Biochemist: The target is arsenate reductase from Bacteroidota: MAQIETSNRQITLYCIENSNRAKQTLVYAKALGVPVLTIDISKTPITGSQIFEIANRLGMEIKDLIYRDNDVFNSKSEPINLEALNLSSEDWIKMIQKNPEILKQPIAIRGDKTILVVTPTDILQL

The starting antibody Fv, numbered sequentially along each chain, is: VH: QVQLVQSGAEVKKPGASVKVSCKAFGYTFTNDGMHWVRQAPGQGLEWVGWIIPVRGKTNYAQKFQGRVTMTRDTSISTAYMELSRLRSDDTAVYYCARETSDTVDEIAIAYWGQGTMVTVSS VL: DIQMTQSPSSVSASVGDRVTIACRASQSIDGLLNWYQQRPGKAPQLLIYAASRLASGVPSRFSGSGSGTDFTLTINSLQPEDFATYYCQQQDNFPYTFGGGTKLEIK

Backbone model:
């Protein structure tokens, strides 16, 4: 039940393309000499099925894929304390879809290997 | 503390090759990229290239493509830059410089070796 | 290759002055710009990364700003140790090109 196309001949990168980390990651990915497919999650909302598959591939729960220190506001313009939230996976998915910057990213995939890019040179593991 | 120690000054004739070493101390050598930057006397900084020690992958500025080779020996935490077919305008101080991040999400060239003067003269 | 143009190429100033150095990229580099200080006879030292973030141990009189193509390094209240050459560098794409440098001299 794969919701994510994978190939050993390319890297798929889920990211916010114009962020510094994504741009630095892409430079290092290109230096490996393999094609890179970028999927900008701010322009093409990531689906719940894709987030579940990414979490499964990483061996992580969706709640652990959240940058808890980001500023997010409710419909009344009141800040939401992400640090204290305990939401269902479905509610986290909805929050990610409205606020894609809270998803830990970039997420890079090549064949069977999936990594969360913490430092841009992590991409070189692929 | 992080330290990069480079090999000593070299005097070479045109047409020769030079190999500069850069030994790393105080960090895990394989995790961060190593850059090479040169500076001709009285001139600015010029990026020569980059190597990632864990993979041995390199990227060179086009003007050096075909003349420069960057390698490493991870067993002794040492990076190398070899420049062949030397000419007088290759006279410069050659620096190795290590990437690091002061934050989780960003890289910068942060730690520099002391430089190696390479003089090319007849 | 991304070309980096610094201005001015040199500036004369006195201790206590405020100095501003400009750097322009030939195409957008978003915020992927670093600043380096190089004292005579020494290796360069990182001052600013990501356009505006101070490197560890750098005094708060240094600041960086800008995004896209136009960037500025500001030194408030110059100190004697600040008389050096300053370089910008982009980290958007290989080769990681440097600006031509700005020499800051005592008046």
């Amino acid at each position: 039940m794969a919701q994510i196309e994978t190939s050993n001949r390319q890297i798929t990168l889920y990211c916010i393309e114009n962020s510094n980390r994504a741009k630095q990651t892409l430079v290092y990915a290109k230096a490996l000499g393999v094609p890179v497919l970028t999927i900008d999650i701010s322009k093409t909302p990531i689906t719940g099925s894709q987030i579940f598959e990414i979490a499964n591939r990483l061996g992580m729960e969706i709640k652990d894929l959240i940058y808890r220190d980001n500023d997010v506001f409710n419909s009344k313009s009141e800040p939401i304390n992400l640090e204290a939230l305990n939401l269902s996976s479905e509610d986290w998915i909805k929050m990610i879809q409205k606020n894609p910057e809270i998803l830990k990213q970039p997420i890079a995939i090549r064949g069977d290997k999936t990594i969360l890019v913490v430092t841009p040179t992590d991409i070189l593991q692929l | 503390q992080v330290q990069l120690v480079q090999s000593g000054a070299e005097v070479k004739k045109p047409g020769a090759s030079v190999k500069v070493s850069c030994k790393a101390f105080g960090y895990t050598f394989t995790n961060d990229g190593m850059h090479w930057v040169r500076q001709a006397p009285g001139q600015g900084l010029e990026w020569v290239g980059w190597i990632i020690p864990v993979r041995g992958k390199t990227n060179y500025a086009q003007k050096f493509q075909g003349r420069v080779t960057m390698t490493r020996d991870t067993s002794i935490s040492t990076a190398y830059m070899e420049l062949s077919r030397l000419r007088s305008d290759d006279t410069a101080v050659y620096y190795c410089a290590r990437e690091t991040s002061d934050t989780v999400d960003e890289i910068a060239i942060a730690y520099w070796g002391q430089g190696t003067m390479v003089t090319v003269s007849s | 290759d991304i070309q980096m143009t610094q201005s001015p190429s040199s500036v004369s100033a006195s201790v206590g002055d405020r100095v501003t150095i400009a750097c322009r990229a030939s195409q957008s580099i978003d915020g992927l710009l670093n600043w380096y200080q190089q004292r005579p006879g020494k290796a360069p030292q990182l001052l600013i990364y990501a356009a505006s973030r101070l490197a560890s141990g750098v005094p708060s009189r240094f600041s960086g700003s800008g995004s896209g193509t136009d960037f500025t390094l500001t030194i408030n209240s110059l100190q004697p140790e600040d008389f050096a050459t300053y370089y910008c560098q982009q980290q958007d794409n290989f080769p990681y090109t440097f600006g031509g440098g700005t020499k800051l001299e005592i008046k």

Structural biologist: All the structures and outcomes here are computed predictions, untested by experiment.

Biochemist: Light F94 rests against target V27. What does F94D do?

Structural biologist: It is predicted to diminish binding, so the parent sequence stands. The mutant cannot be placed reliably on the target, but a charged carboxylate is probably a poor partner for the nonpolar valine.

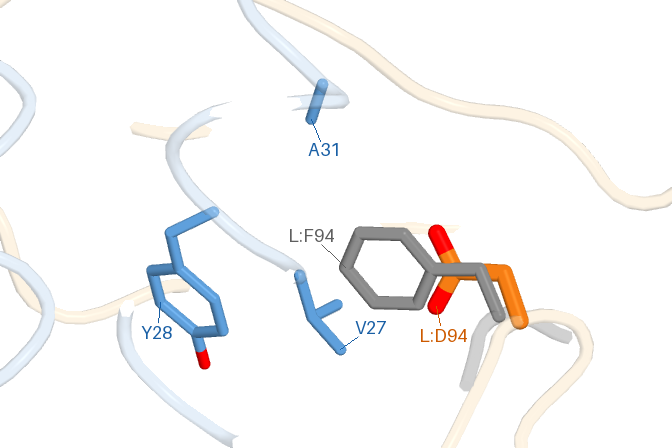
Light F94D overlaid on the parent pose near target V27, Y28 and A31, with the old side chain gray, the new one orange and target residues blue. Only one of the repeated predictions is pictured each time, with dashes for its possible hydrogen bonds; only those that persist from model to model count as bonds in the text.

Biochemist: Heavy D105 forms a salt bridge with target R21, while light N93 has no consistent contact. What about heavy D105E/light N93P?

Structural biologist: Predicted affinity falls, and the binding geometry is uncertain. The longer glutamate might misalign the salt bridge, or proline might distort CDR-L3; their effects cannot be separated.

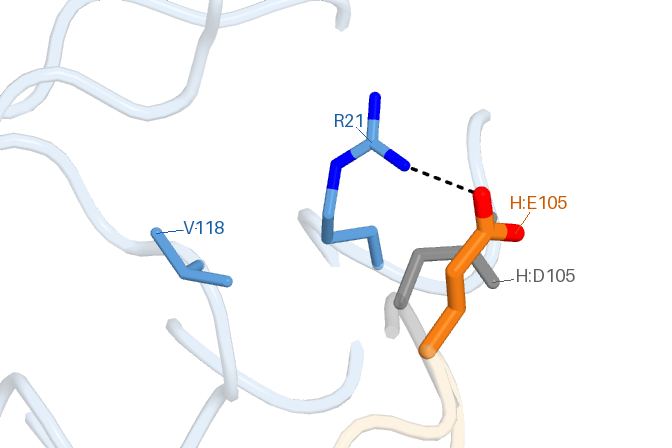
Heavy D105E with target R21 and V118.

Biochemist: Heavy E99 hydrogen-bonds to target Y28, and light Y96 grazes target V27. How does heavy E99Y/light Y96K fare?

Structural biologist: The pair is predicted to be damaging, and gives no dependable model of the complex. A bulky ring could crowd target Y28, while lysine could bring a charge to a nonpolar patch. Either might be responsible.

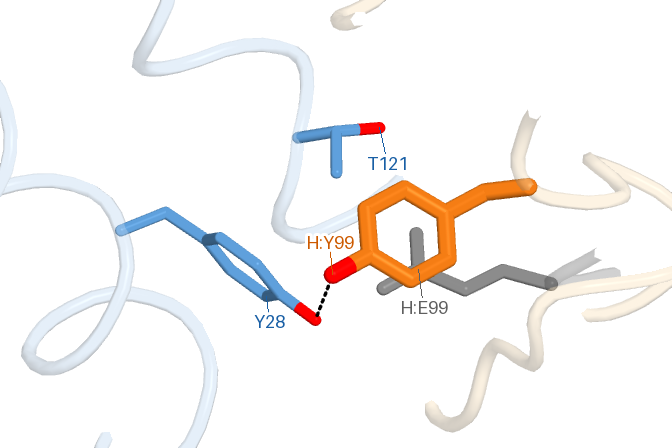
Heavy E99Y with target Y28 and T121.

Biochemist: Heavy E106 touches and hydrogen-bonds to target N20, and light L32 lies against target N20, K23 and Q24. What happens with heavy E106L/light L32H?

Structural biologist: Predicted binding is weaker, with the new contacts unresolved. Leucine's side chain cannot hydrogen-bond, and histidine may fit poorly where light L32 sits, though neither mutation can be singled out.

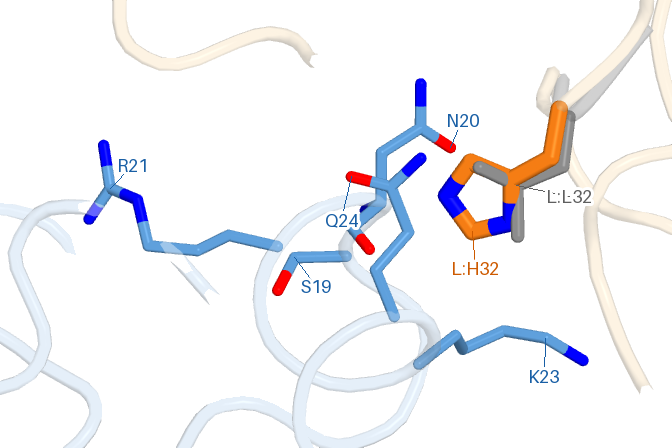
Light L32H overlaid on the parent pose, with target N20, K23 and Q24.

Biochemist: Heavy V104, in CDR-H3, only brushes target V118 and T119. What does V104G change?

Structural biologist: Predicted affinity rises, and this becomes the parent sequence. Glycine still brushes both residues, while heavy S101 now settles against target T119. Removing the branched side chain may let the loop sit more comfortably.

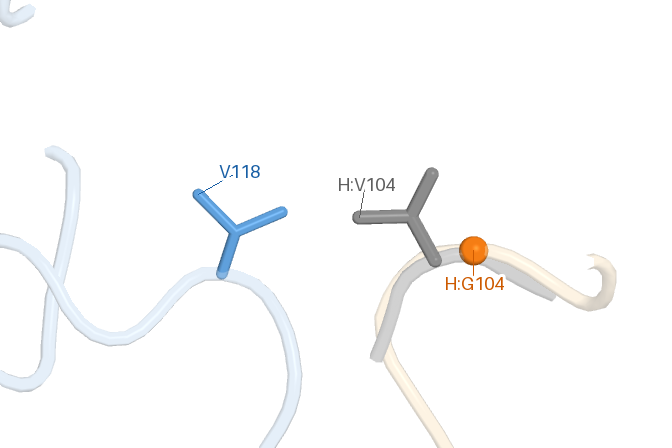
Heavy V104G with target V118.

Biochemist: Heavy D32 lightly touches target T121, and light D30 makes a salt bridge with target K23. What about heavy D32R/light D30M?

Structural biologist: Predicted affinity decreases, and no trustworthy arrangement emerges. Methionine cannot keep the salt bridge, and arginine adds bulk and reverses a charge, so either could contribute.

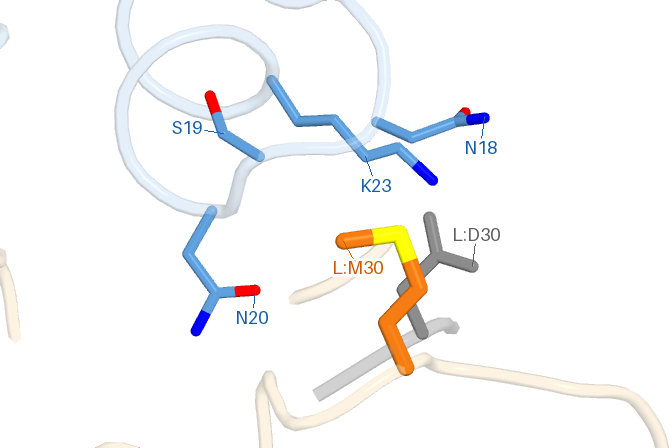
Light D30M with target N18, S19, N20 and K23.

Biochemist: Back to heavy E106 and its hydrogen bond to target N20. What does E106H do alone?

Structural biologist: It is predicted to diminish binding. The histidine's contacts are uncertain, but its ring probably cannot reproduce the way a flexible glutamate meets target N20. A negative charge may also suit the nearby target R21 and K23.

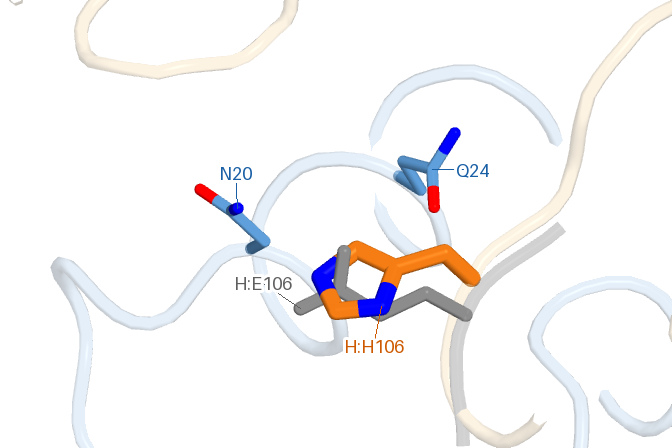
Heavy E106H with target N20 and Q24.

Biochemist: Heavy I107 nestles against target Y28 and P120, and its backbone hydrogen-bonds to target Q24. How does I107N compare?

Structural biologist: Predicted affinity falls sharply, leaving no reliable binding geometry. Asparagine is similar in size but polar, so it likely spoils the hydrophobic packing against those rings, which may also hold the backbone hydrogen bond in place.

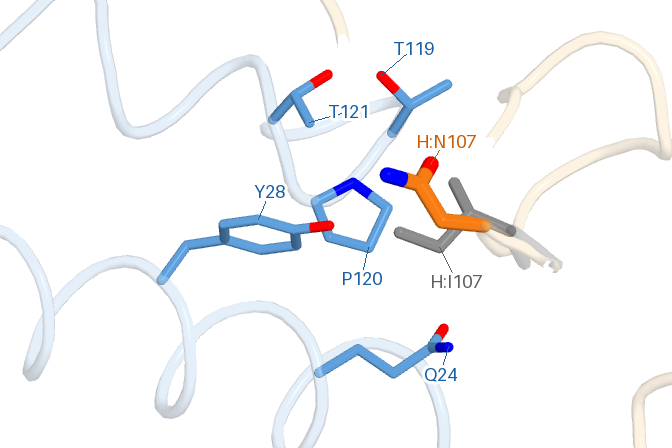
Heavy I107N with target Q24, Y28 and P120.

Biochemist: Light D30 pairs with target K23. What comes of D30N?

Structural biologist: Predicted binding is weaker, and the mutant's placement is unclear. Asparagine keeps roughly the shape of aspartate without its charge, which suggests that the salt bridge itself matters.

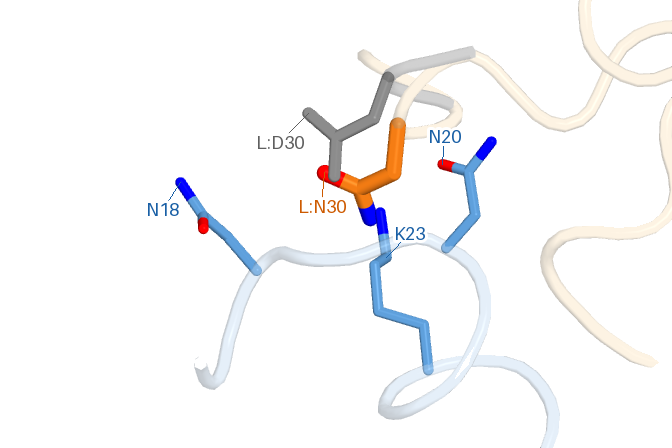
Light D30N overlaid on the parent pose, with target N18, N20 and K23.

Biochemist: What about F94V, where light F94 meets target V27?

Structural biologist: It is predicted to be damaging. There is no firm model of the new contacts, but valine, although hydrophobic, may be too short to reach its partner from CDR-L3.

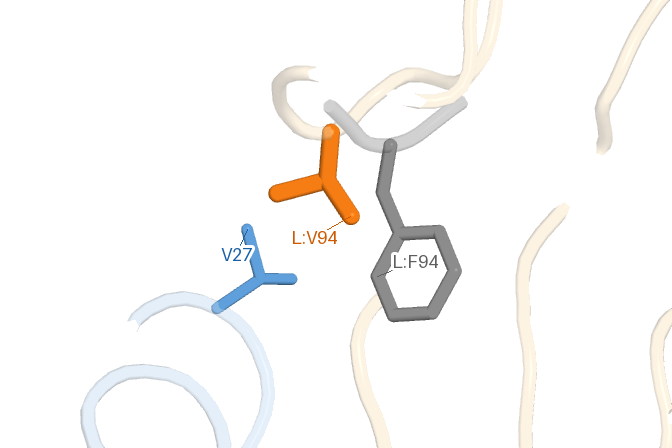
Light F94V with target V27.

Biochemist: And light F94L, at that same contact with target V27?

Structural biologist: Predicted affinity increases, so F94L joins heavy V104G in the parent sequence. Leucine keeps the contact, and heavy E99 now also presses against target Y28. Leucine plausibly offers more reach than valine and an easier fit than phenylalanine, without aspartate's charge.

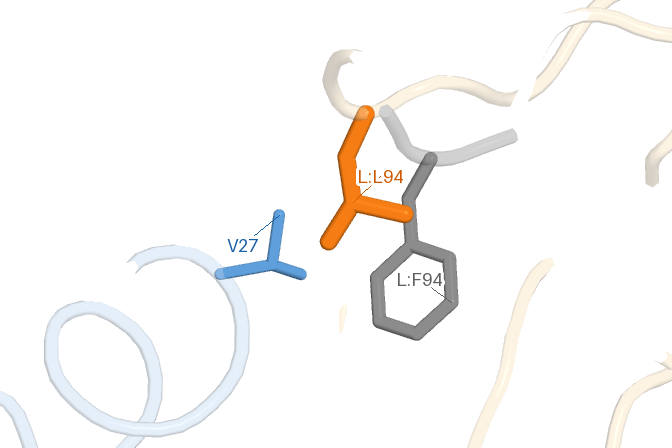
Light F94L with target V27.

Biochemist: Heavy D32, in CDR-H1, now skims target Y28 and T121. What does D32H do?

Structural biologist: Predicted affinity decreases. Histidine makes no lasting contact, the backbone hydrogen bond from heavy G33 to target Y28 disappears, and heavy I107 loses its packing against target Q24. Aspartate may therefore help position the neighboring loops despite hardly touching the target.

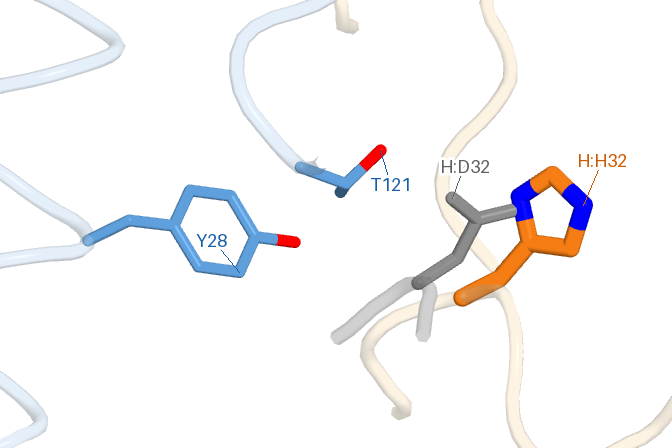
Heavy D32H with target Y28 and T121.

Biochemist: In CDR-H2, heavy R55 contacts target L32 and hydrogen-bonds to the backbone of target L124, while heavy K57 grazes target A31 and L32. What about R55L/K57A?

Structural biologist: The pair is predicted to boost binding, and both enter the parent sequence. Heavy L55 lies against target A31, L32 and L124, and heavy A57 just reaches target A31, although heavy I52 loses its packing with target L124. This nonpolar patch probably prefers hydrophobic side chains to long, charged ones, but neither mutation can take the credit alone.

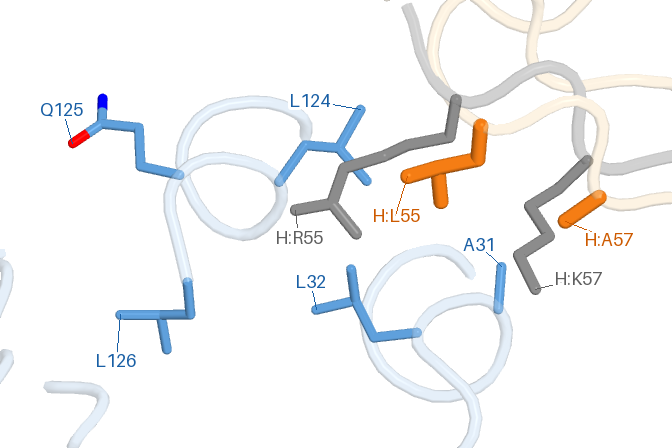
Heavy R55L/K57A with target A31, L32 and L124.

Biochemist: The backbone of heavy G33 hydrogen-bonds to target Y28, and light D92 forms a salt bridge with target K23. How does heavy G33I/light D92Q fare?

Structural biologist: Predicted binding is much weaker, and the complex cannot be modelled with confidence. Isoleucine may crowd target Y28 where glycine leaves room, and glutamine gives up the charge pairing. How the loss divides between them is unknown.

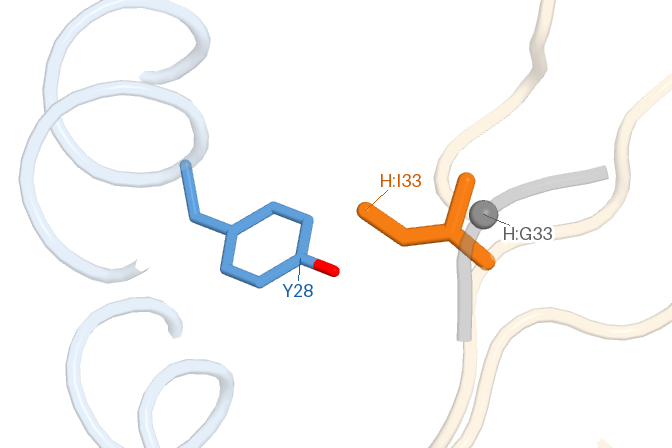
Heavy G33I with target Y28.

Biochemist: Light G31, in CDR-L1, makes only glancing contact with target N20. What happens with G31D?

Structural biologist: Predicted affinity falls. The aspartate gains a hydrogen bond to target N20, but light D30 loses its packing against target N18. Adjacent carboxylates may repel and shift the loop, costing more than the new bond provides.

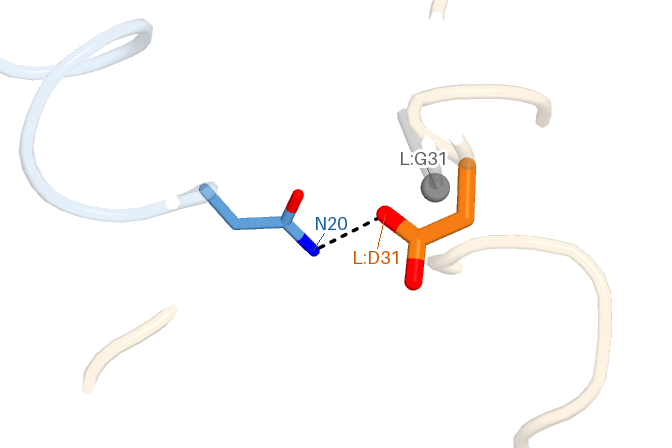
Light G31D with target N20.

Biochemist: Which design comes out best overall?

Structural biologist: The one carrying heavy R55L/K57A/V104G and light F94L. Its predicted binding is much stronger than that of the starting Fv, and its interface is modelled with confidence. Its sequence is: VH: QVQLVQSGAEVKKPGASVKVSCKAFGYTFTNDGMHWVRQAPGQGLEWVGWIIPVLGATNYAQKFQGRVTMTRDTSISTAYMELSRLRSDDTAVYYCARETSDTGDEIAIAYWGQGTMVTVSS VL: DIQMTQSPSSVSASVGDRVTIACRASQSIDGLLNWYQQRPGKAPQLLIYAASRLASGVPSRFSGSGSGTDFTLTINSLQPEDFATYYCQQQDNLPYTFGGGTKLEIK

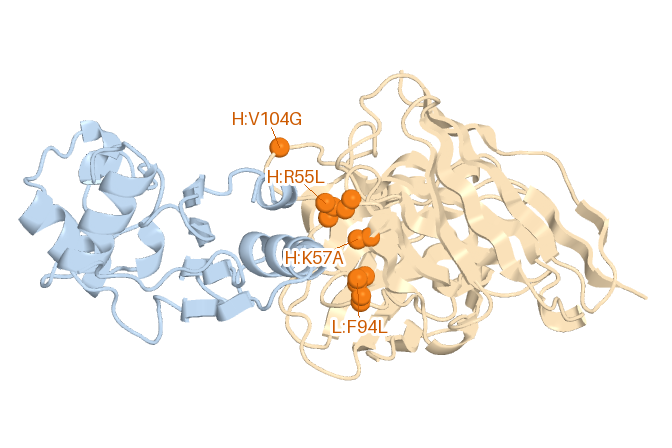
The whole final complex, with the target pale blue, the binder pale orange and the side chains that differ from the start as orange spheres.

Biochemist: So what does this target want from a binder?

Structural biologist: The predictions favor a hydrophobic center with acidic residues alongside. Target Y28 is surrounded by heavy W50, I52 and I107, with hydrogen bonds from heavy E99 and the backbone of heavy G33. Leucine is the preferred residue of those tried at light 94, against target V27. Leucine at heavy 55, together with alanine at heavy 57, suits the patch formed by target A31, L32 and L124.

On the polar side, they favor keeping light D30 and D92 at target K23, heavy D105 at target R21 and heavy E106 at target N20, with light L32 packed close by. Glycine is favored at heavy 104 and light 31, and aspartate at heavy 32, perhaps for loop shape.

The clearest thing to avoid is a polar replacement for heavy I107. The predictions also disfavor neutralizing light D30 and putting a short or charged residue at light 94. Bulk at heavy 33 combined with loss of charge at light 92 is especially costly, and an added hydrogen bond may not pay if neighboring contacts suffer.